Designing a minibinder against a HIT domain protein

The target was a HIT (histidine triad) domain-containing protein from Chloroflexota.

Target sequence: MFEHLNSILPVNRLYETSLLLAFYHPKPVYPIHILIVPKKAIRDLARLADQPDLYRSELMEDVLRCVREMVFRMNLEKLGYRLIVNGGSYQEVGELHFHLVSGEHSPK

Starting design, an 80-residue helical minibinder: SRRKEIEKEIEKILDFAYEPLSKEERKFLIKIIADIVSLGSGEARQKYLEKAAKEYGFSKEMTRNILAIVLELLFLFSPQ

Predicted complex (target, then binder):
């Protein structure tokens, strides 16, 4: 068993619940670019409707709490922010995720 | 190759471990994480990670940490 590895793995988490994880996008295109990702394998937003009602509601509550915490922590009320969920051809990673972003988009 | 690129990025992540990893530990983590990242669907990745957690006795925290690294890598290797 590799128990000591639990405490030394280099994971940068901004926010975490039993249902989701939030971290900085590794290839950001905004000055603040946070990914909010469910821990359960869900393909996209439309497939979230296929989940049990309780799971769906708890997940979205966790998303809202995550956004609220990031907004307070990073002063996003003053800076401005967007919460984006891409669907269909706009979705580039085949796992449901939300972008919490602030500042000007910088292509590349 | 794609696999070699993934393994190189995992090595970079592991270089930031809070304590030194043995050579055996690094090799184990690179293999597990790269195997998971290389799978084509979230369902396959979830099944693999659950099986690995049972086989190797990962704690829930270890499983969460591996998942977090896998998720970061998926976005790193996504199309732009």
């Amino acid at each position: 068993m590799f128990e000591h590895l639990n405490s030394i793995l280099p994971v940068n988490r901004l926010y975490e619940t039993s249902l989701l994880l939030a971290f900085y996008h590794p290839k950001p295109v905004y000055p603040i670019h946070i990914l909010i990702v469910p821990k359960k394998a869900i393909r996209d937003l439309a497939r979230l409707a296929d989940q049990p009602d309780l799971y769906r509601s708890e997940l979205m509550e966790d998303v809202l709490r995550c956004v609220r915490e990031m907004v307070f922590r990073m002063n996003l009320e003053k800076l401005g922010y967007r919460l984006i969920v891409n669907g269909g051809s706009y979705q580039e990673v085949g796992e449901l995720h939300f972008h919490l972003v602030s500042g000007e988009h910088s292509p590349k | 190759s794609r696999r070699k690129e993934i393994e190189k990025e995992i090595e970079k992540i592991l270089d930031f471990a809070y304590e030194p990893l043995s050579k055996e530990e690094r090799k184990f983590l690179i293999k597990i994480i790269a195997d998971i990242v290389s799978l084509g669907s979230g369902e396959a990745r979830q099944k693999y990670l659950e099986k690995a957690a049972k086989e190797y006795g990962f704690s829930k925290e270890m499983t969460r940490n591996i998942l977090a690294i896998v998720l970061e890598l998926l976005f790193l290797f996504s199309p732009q």

The site on the target included an N-terminal loop (F2 to R13), a nonpolar patch on the strands (L21, F23, L35, V37), and surrounding loops bearing K27, K39, E92 and E95. All structures and outcomes described here were computed, and none came from an experiment. Each variant was made from the best design so far, called the baseline, and compared with it.

1. Q80N shortened the binder's last residue, a glutamine that lay against target K27. The mutation was predicted to stabilize the complex and entered the baseline. N80 only grazed target H25, K27 and E92, while binder E61 and E72 gained packing on target N6 and F23, respectively. The benefit may therefore have been indirect.

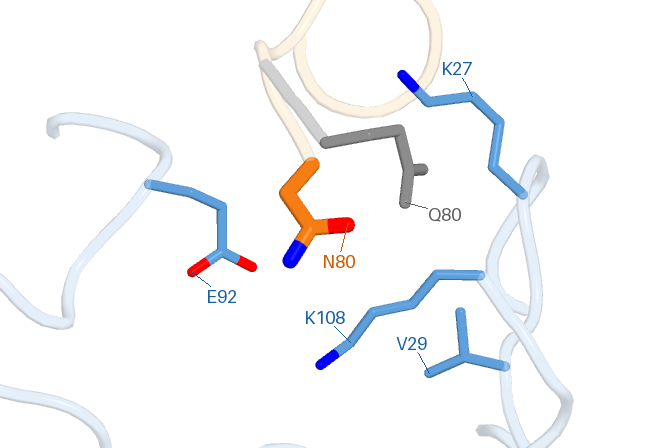
Q80N near target K27 and E92, with the old side chain gray, the new one orange and target residues blue. Only one of the repeated predictions is pictured each time, with dashes for its possible hydrogen bonds; the discussion ignores those that don't recur across predictions.

2. L67E put an acid in the binder's fourth helix, replacing a leucine that rested on target K39. Predicted binding was weaker, so leucine stayed. Despite their opposite charges, E67 hardly reached K39. Nonpolar packing along the lysine's carbon chain was probably worth more than a nearby negative charge.

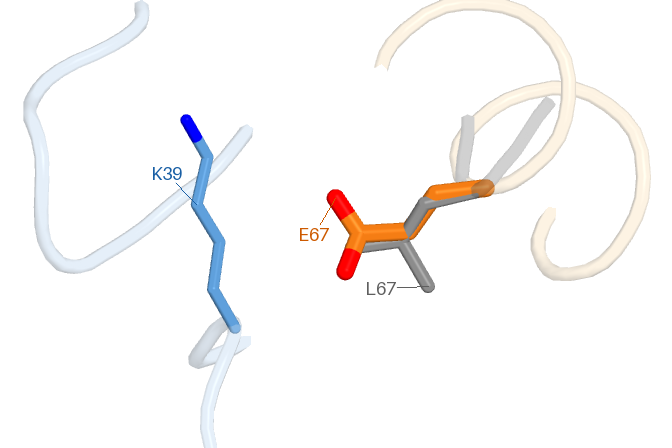
L67E beside target K39.

3. A68L enlarged a fourth-helix alanine that just brushed target V11 and L21. The change was predicted to be harmless, but it offered no gain and was not kept. L68 packed against target V11 and F23, while the backbones of binder L76 and S78 lost hydrogen bonds to target K27. These effects may have cancelled.

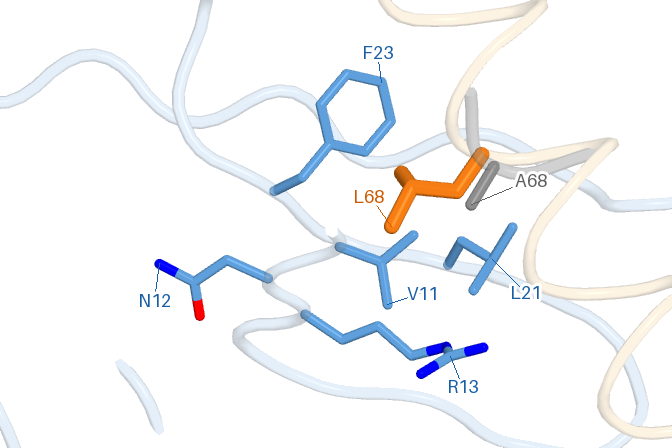
A68L among target V11, L21 and F23.

4. Y18K replaced a binder loop tyrosine that packed against target I8 and shared a backbone hydrogen bond with it. Predicted binding was essentially unchanged, and the baseline stood. Lysine kept both interactions, suggesting that neither required an aromatic ring.

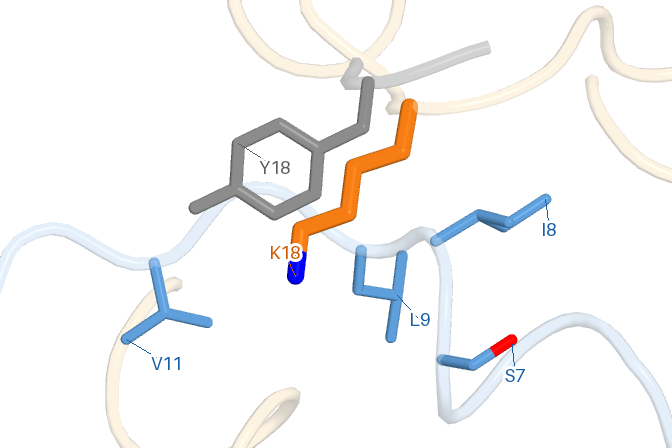
Y18K alongside target S7, I8 and L9.

5. A17W placed a bulky ring in the same binder loop, where alanine lightly touched target I8 and P10. This variant was expected to be a weaker binder and was set aside. W17 reached target L5 and L9, but binder Y18 lost its backbone hydrogen bond to target I8. Accommodating the ring probably displaced the loop.

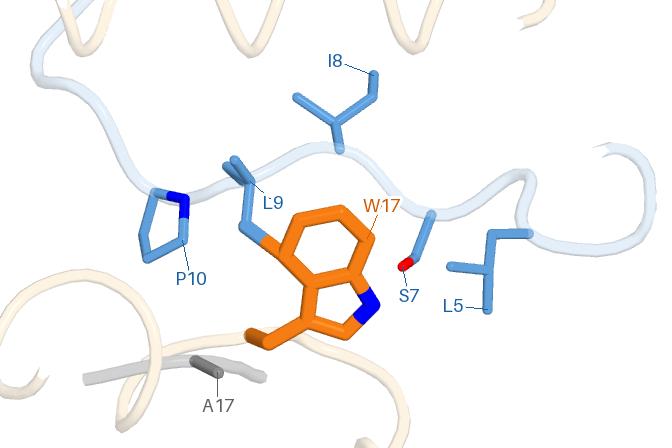
A17W with target L5, I8, L9 and P10.

6. L67I exchanged the leucine lying on target K39 for its isomer. The swap was expected to reduce affinity and was dropped. Like glutamate, isoleucine made only marginal contact with K39. Being hydrophobic was apparently insufficient, and leucine's shape, branching farther from the backbone, may have fitted better.

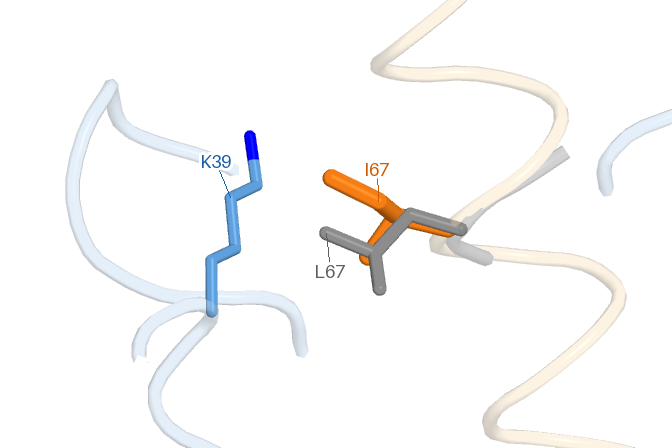
L67I next to target K39.

7. A17M introduced a long, flexible side chain at the loop alanine that skimmed target I8 and P10. It was predicted to destabilize the complex, so alanine remained. M17 contacted target I8, but binder Y18 lost both its packing and its backbone hydrogen bond there. As with tryptophan, added bulk seemed to disturb the neighboring residue.

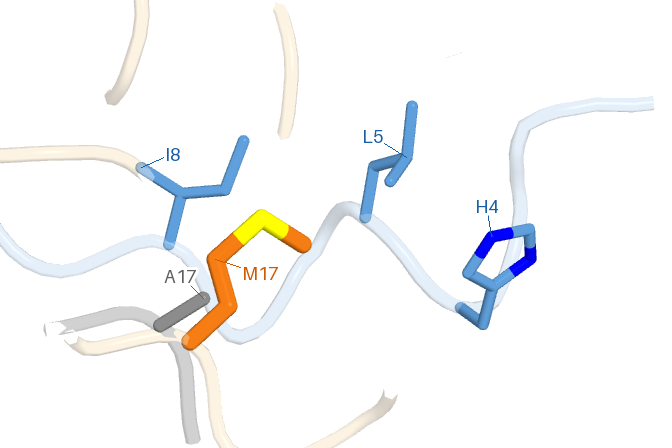
A17M near target H4, L5 and I8, with the old binder superimposed on the new pose.

8. N65D/L71F changed two fourth-helix residues. Binder N65 had hydrogen-bonded to target R13 and the N6 backbone and touched L9 and V11, while binder L71 had covered target F23 and V37. Predicted binding was stronger, and both mutations joined the baseline. D65 formed a salt bridge with target R13, hydrogen-bonded to S7 and the I8 backbone, and still touched V11. F71 kept leucine's partners. Charge pairing and a broader nonpolar face could each have helped, but this variant did not separate them.

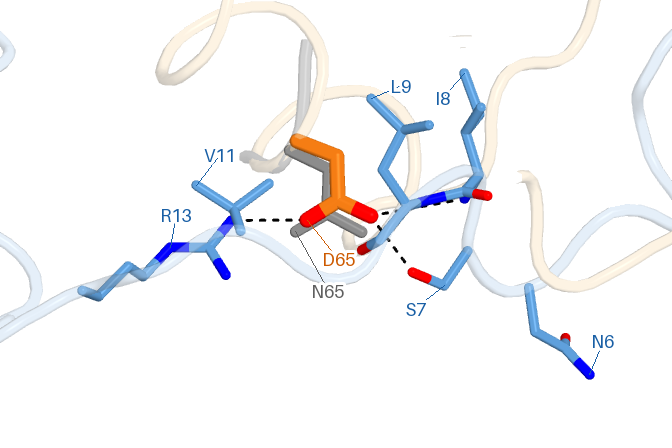
N65D amid target N6, S7, I8, V11 and R13.

9. F58Y added a hydroxyl to a binder loop phenylalanine that leaned on target F2. Expected affinity stayed about level, and the mutation was not adopted. Y58 still packed against F2, so the hydroxyl apparently added little, although contacts shifted elsewhere.

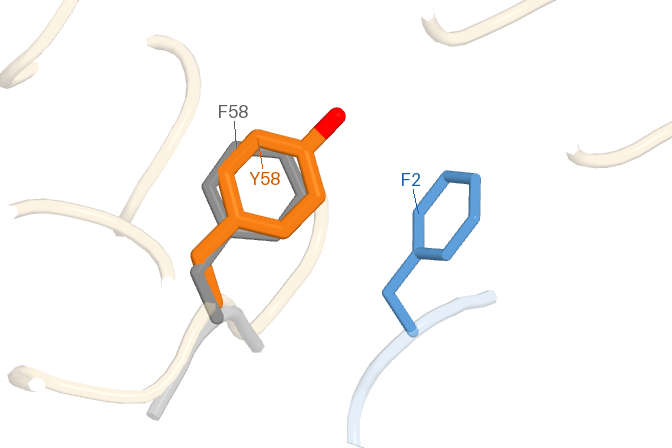
F58Y beside target F2.

10. F58V replaced that same ring on target F2 with a small, branched side chain. This too was predicted to be harmless, leaving the baseline as it was. V58 nearly lost touch with F2, while binder I13, E19 and M62 gained packing along the target's N-terminal loop. Either those contacts compensated or the ring had contributed little.

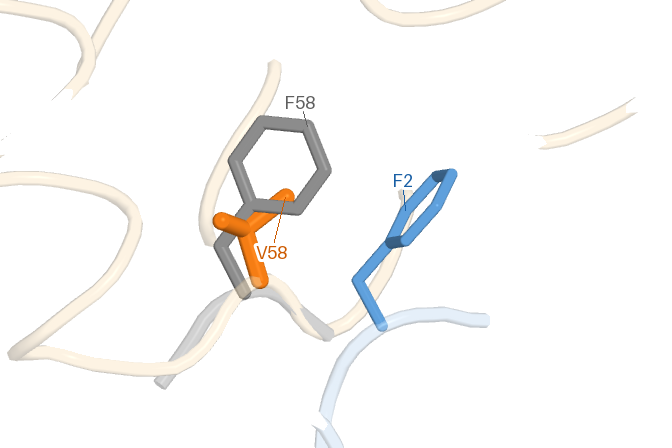
F58V with target F2.

11. L76R put a positive charge in the fourth helix, where leucine touched target P26 and K27 and hydrogen-bonded to K27 through its backbone. The variant was expected to bind about as well and was not carried forward. R76 gave up packing on K27 but preserved the other interactions, which may have been enough.

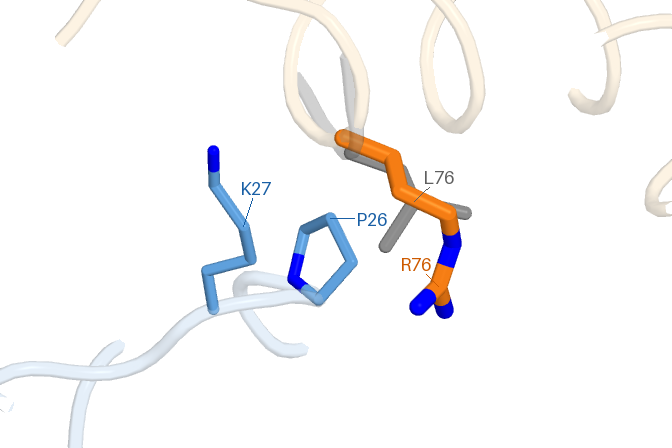
L76R near target P26 and K27.

12. F71S substituted a small polar residue for the fourth-helix ring covering target F23 and V37. The mutation was predicted to be harmful, and phenylalanine was retained. S71 still met F23 but no longer reached V37, suggesting that this patch needed a large hydrophobic partner.

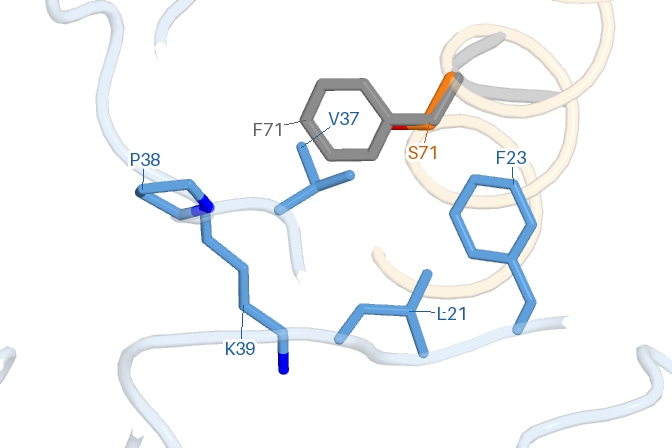
F71S facing target L21, F23 and V37.

13. E19S trimmed a binder loop glutamate that lay against target L5. Predicted binding scarcely moved, and the baseline held. S19 made only a glancing contact with target S7, so neither glutamate's length nor its charge seemed important here.

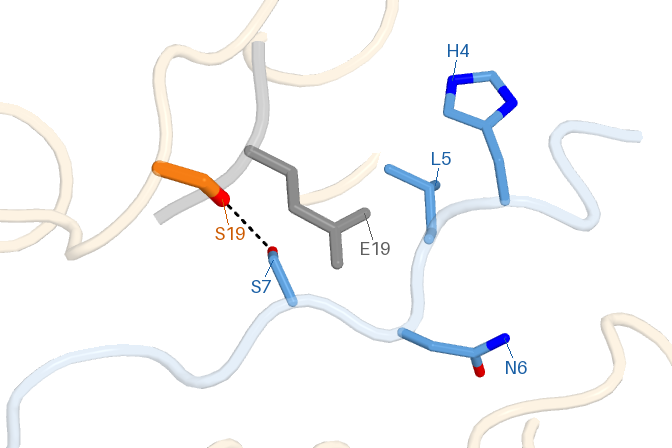
E19S alongside target L5 and S7.

14. F28I removed a ring in the binder's second helix that contacted target F2. The change was predicted to be neutral and was left out. I28 packed against target M1 and F2, implying that an aliphatic side chain could serve in place of an aromatic one.

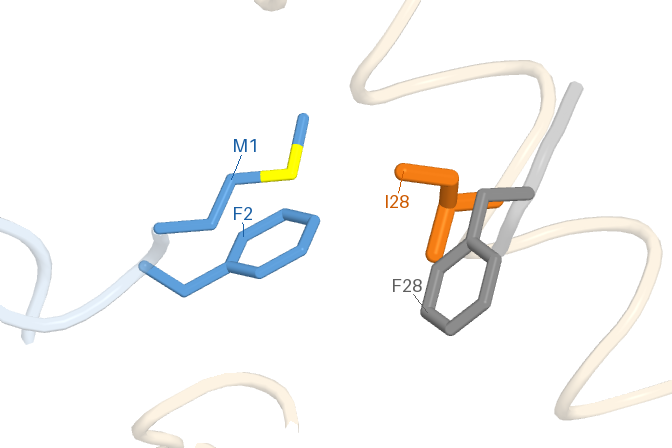
F28I next to target M1 and F2.

15. A68Q installed a longer, polar side chain at the fourth-helix alanine, which in this baseline grazed target V11, R13 and L21. It was expected to enhance affinity greatly and became part of the baseline. Q68 packed against target V11 and F23 and hydrogen-bonded to the N12 backbone. Leucine had packed on the same residues without benefit, so the amide's hydrogen bond was the likely difference, although leucine was tested on an earlier baseline.

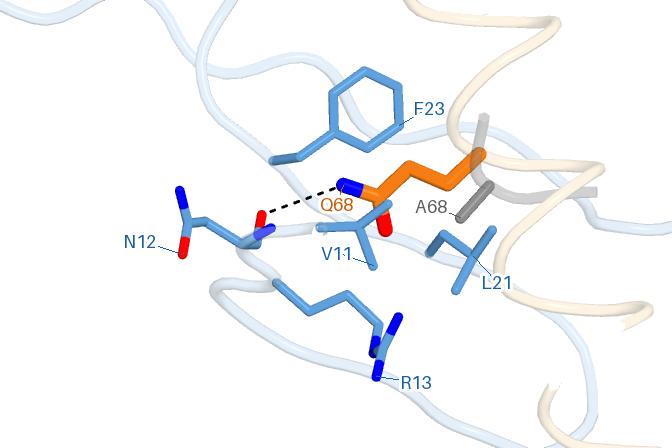
A68Q among target V11, N12 and F23.

16. D65E lengthened the fourth-helix aspartate, which by then formed a salt bridge with target R13, hydrogen-bonded to the L9 backbone and touched L9 and V11. The variant was expected to be a weaker binder, so aspartate stayed. E65 kept the packing but lost both polar interactions. The extra methylene probably carried the carboxylate out of position.

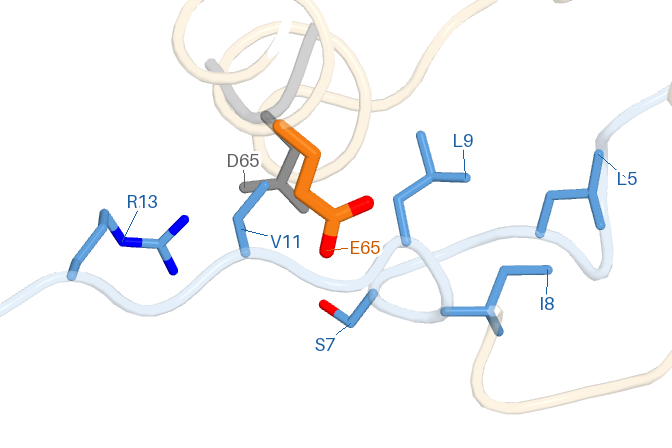
D65E with target L9, V11 and R13.

17. L14N/E24S altered the binder's first and second helices, where L14 brushed target L9 and E24 rested on target F2. Together the mutations were predicted to destabilize the complex, and neither was kept. Neither new residue held a consistent contact with the target. Reduced coverage of the N-terminal loop was a plausible cause, but the effect could not be assigned to either mutation.

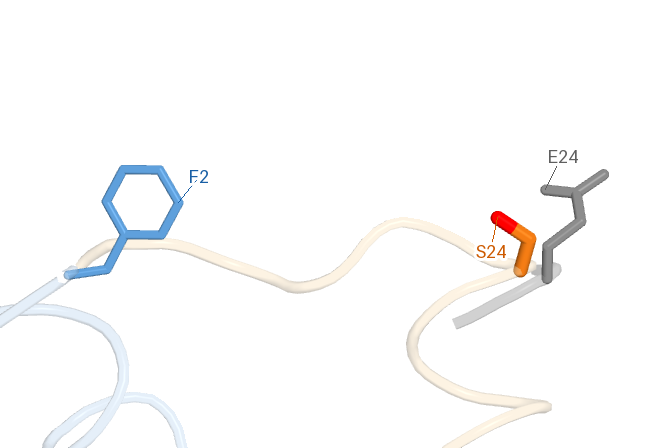
E24S beside target F2.

18. R45N replaced an arginine in the binder's third helix that formed a salt bridge with target E95. Predicted binding was weaker, and arginine remained. N45 found no lasting partner on the target. Binder G42 gained a backbone hydrogen bond to target E95, but this apparently could not make up for the lost charge pair.

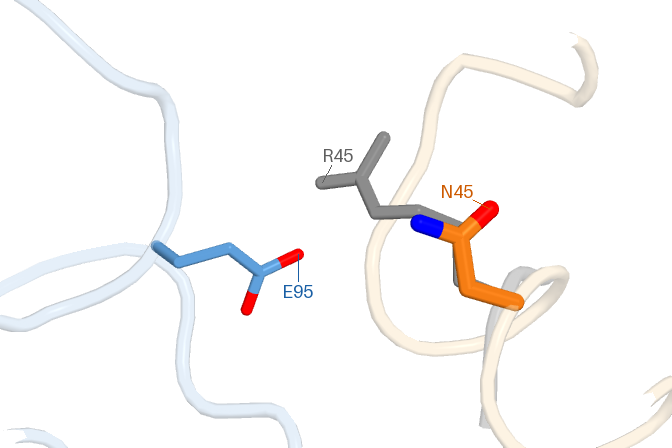
R45N near target E95.

The best design overall was variant 15, which carried N65D/A68Q/L71F/Q80N. It was expected to be a far stronger binder than the starting design, and its interface was predicted with confidence.

Final sequence: SRRKEIEKEIEKILDFAYEPLSKEERKFLIKIIADIVSLGSGEARQKYLEKAAKEYGFSKEMTRDILQIVFELLFLFSPN

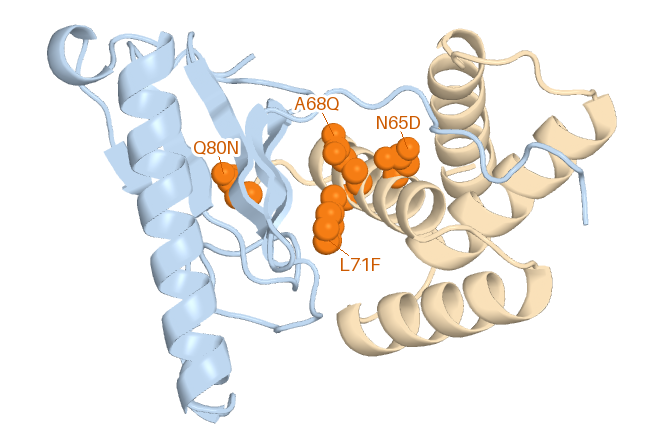
The final complex, with the target pale blue, the binder pale orange and side chains that differ from the start as orange spheres.

The predictions favored an interface built around the binder's fourth helix. They preferred a short acid at position 65 facing target R13, glutamine at 68 reaching the target's N12 backbone, leucine at 67 against target K39, and a large hydrophobic residue at 71 over target F23 and V37. Binder F75 also lay against target P26, L35, V93 and H97, though it was never varied. Outside that helix, the models favored arginine at 45 opposite target E95, asparagine at 80 near target E92, and a small residue at 17.

Binder positions 18, 19, 28, 58 and 76 tolerated the substitutions tried. The predictions argued against adding bulk at 17, lengthening the acid at 65, using glutamate or isoleucine at 67, putting a small polar residue at 71, removing the charge at 45, or combining L14N with E24S.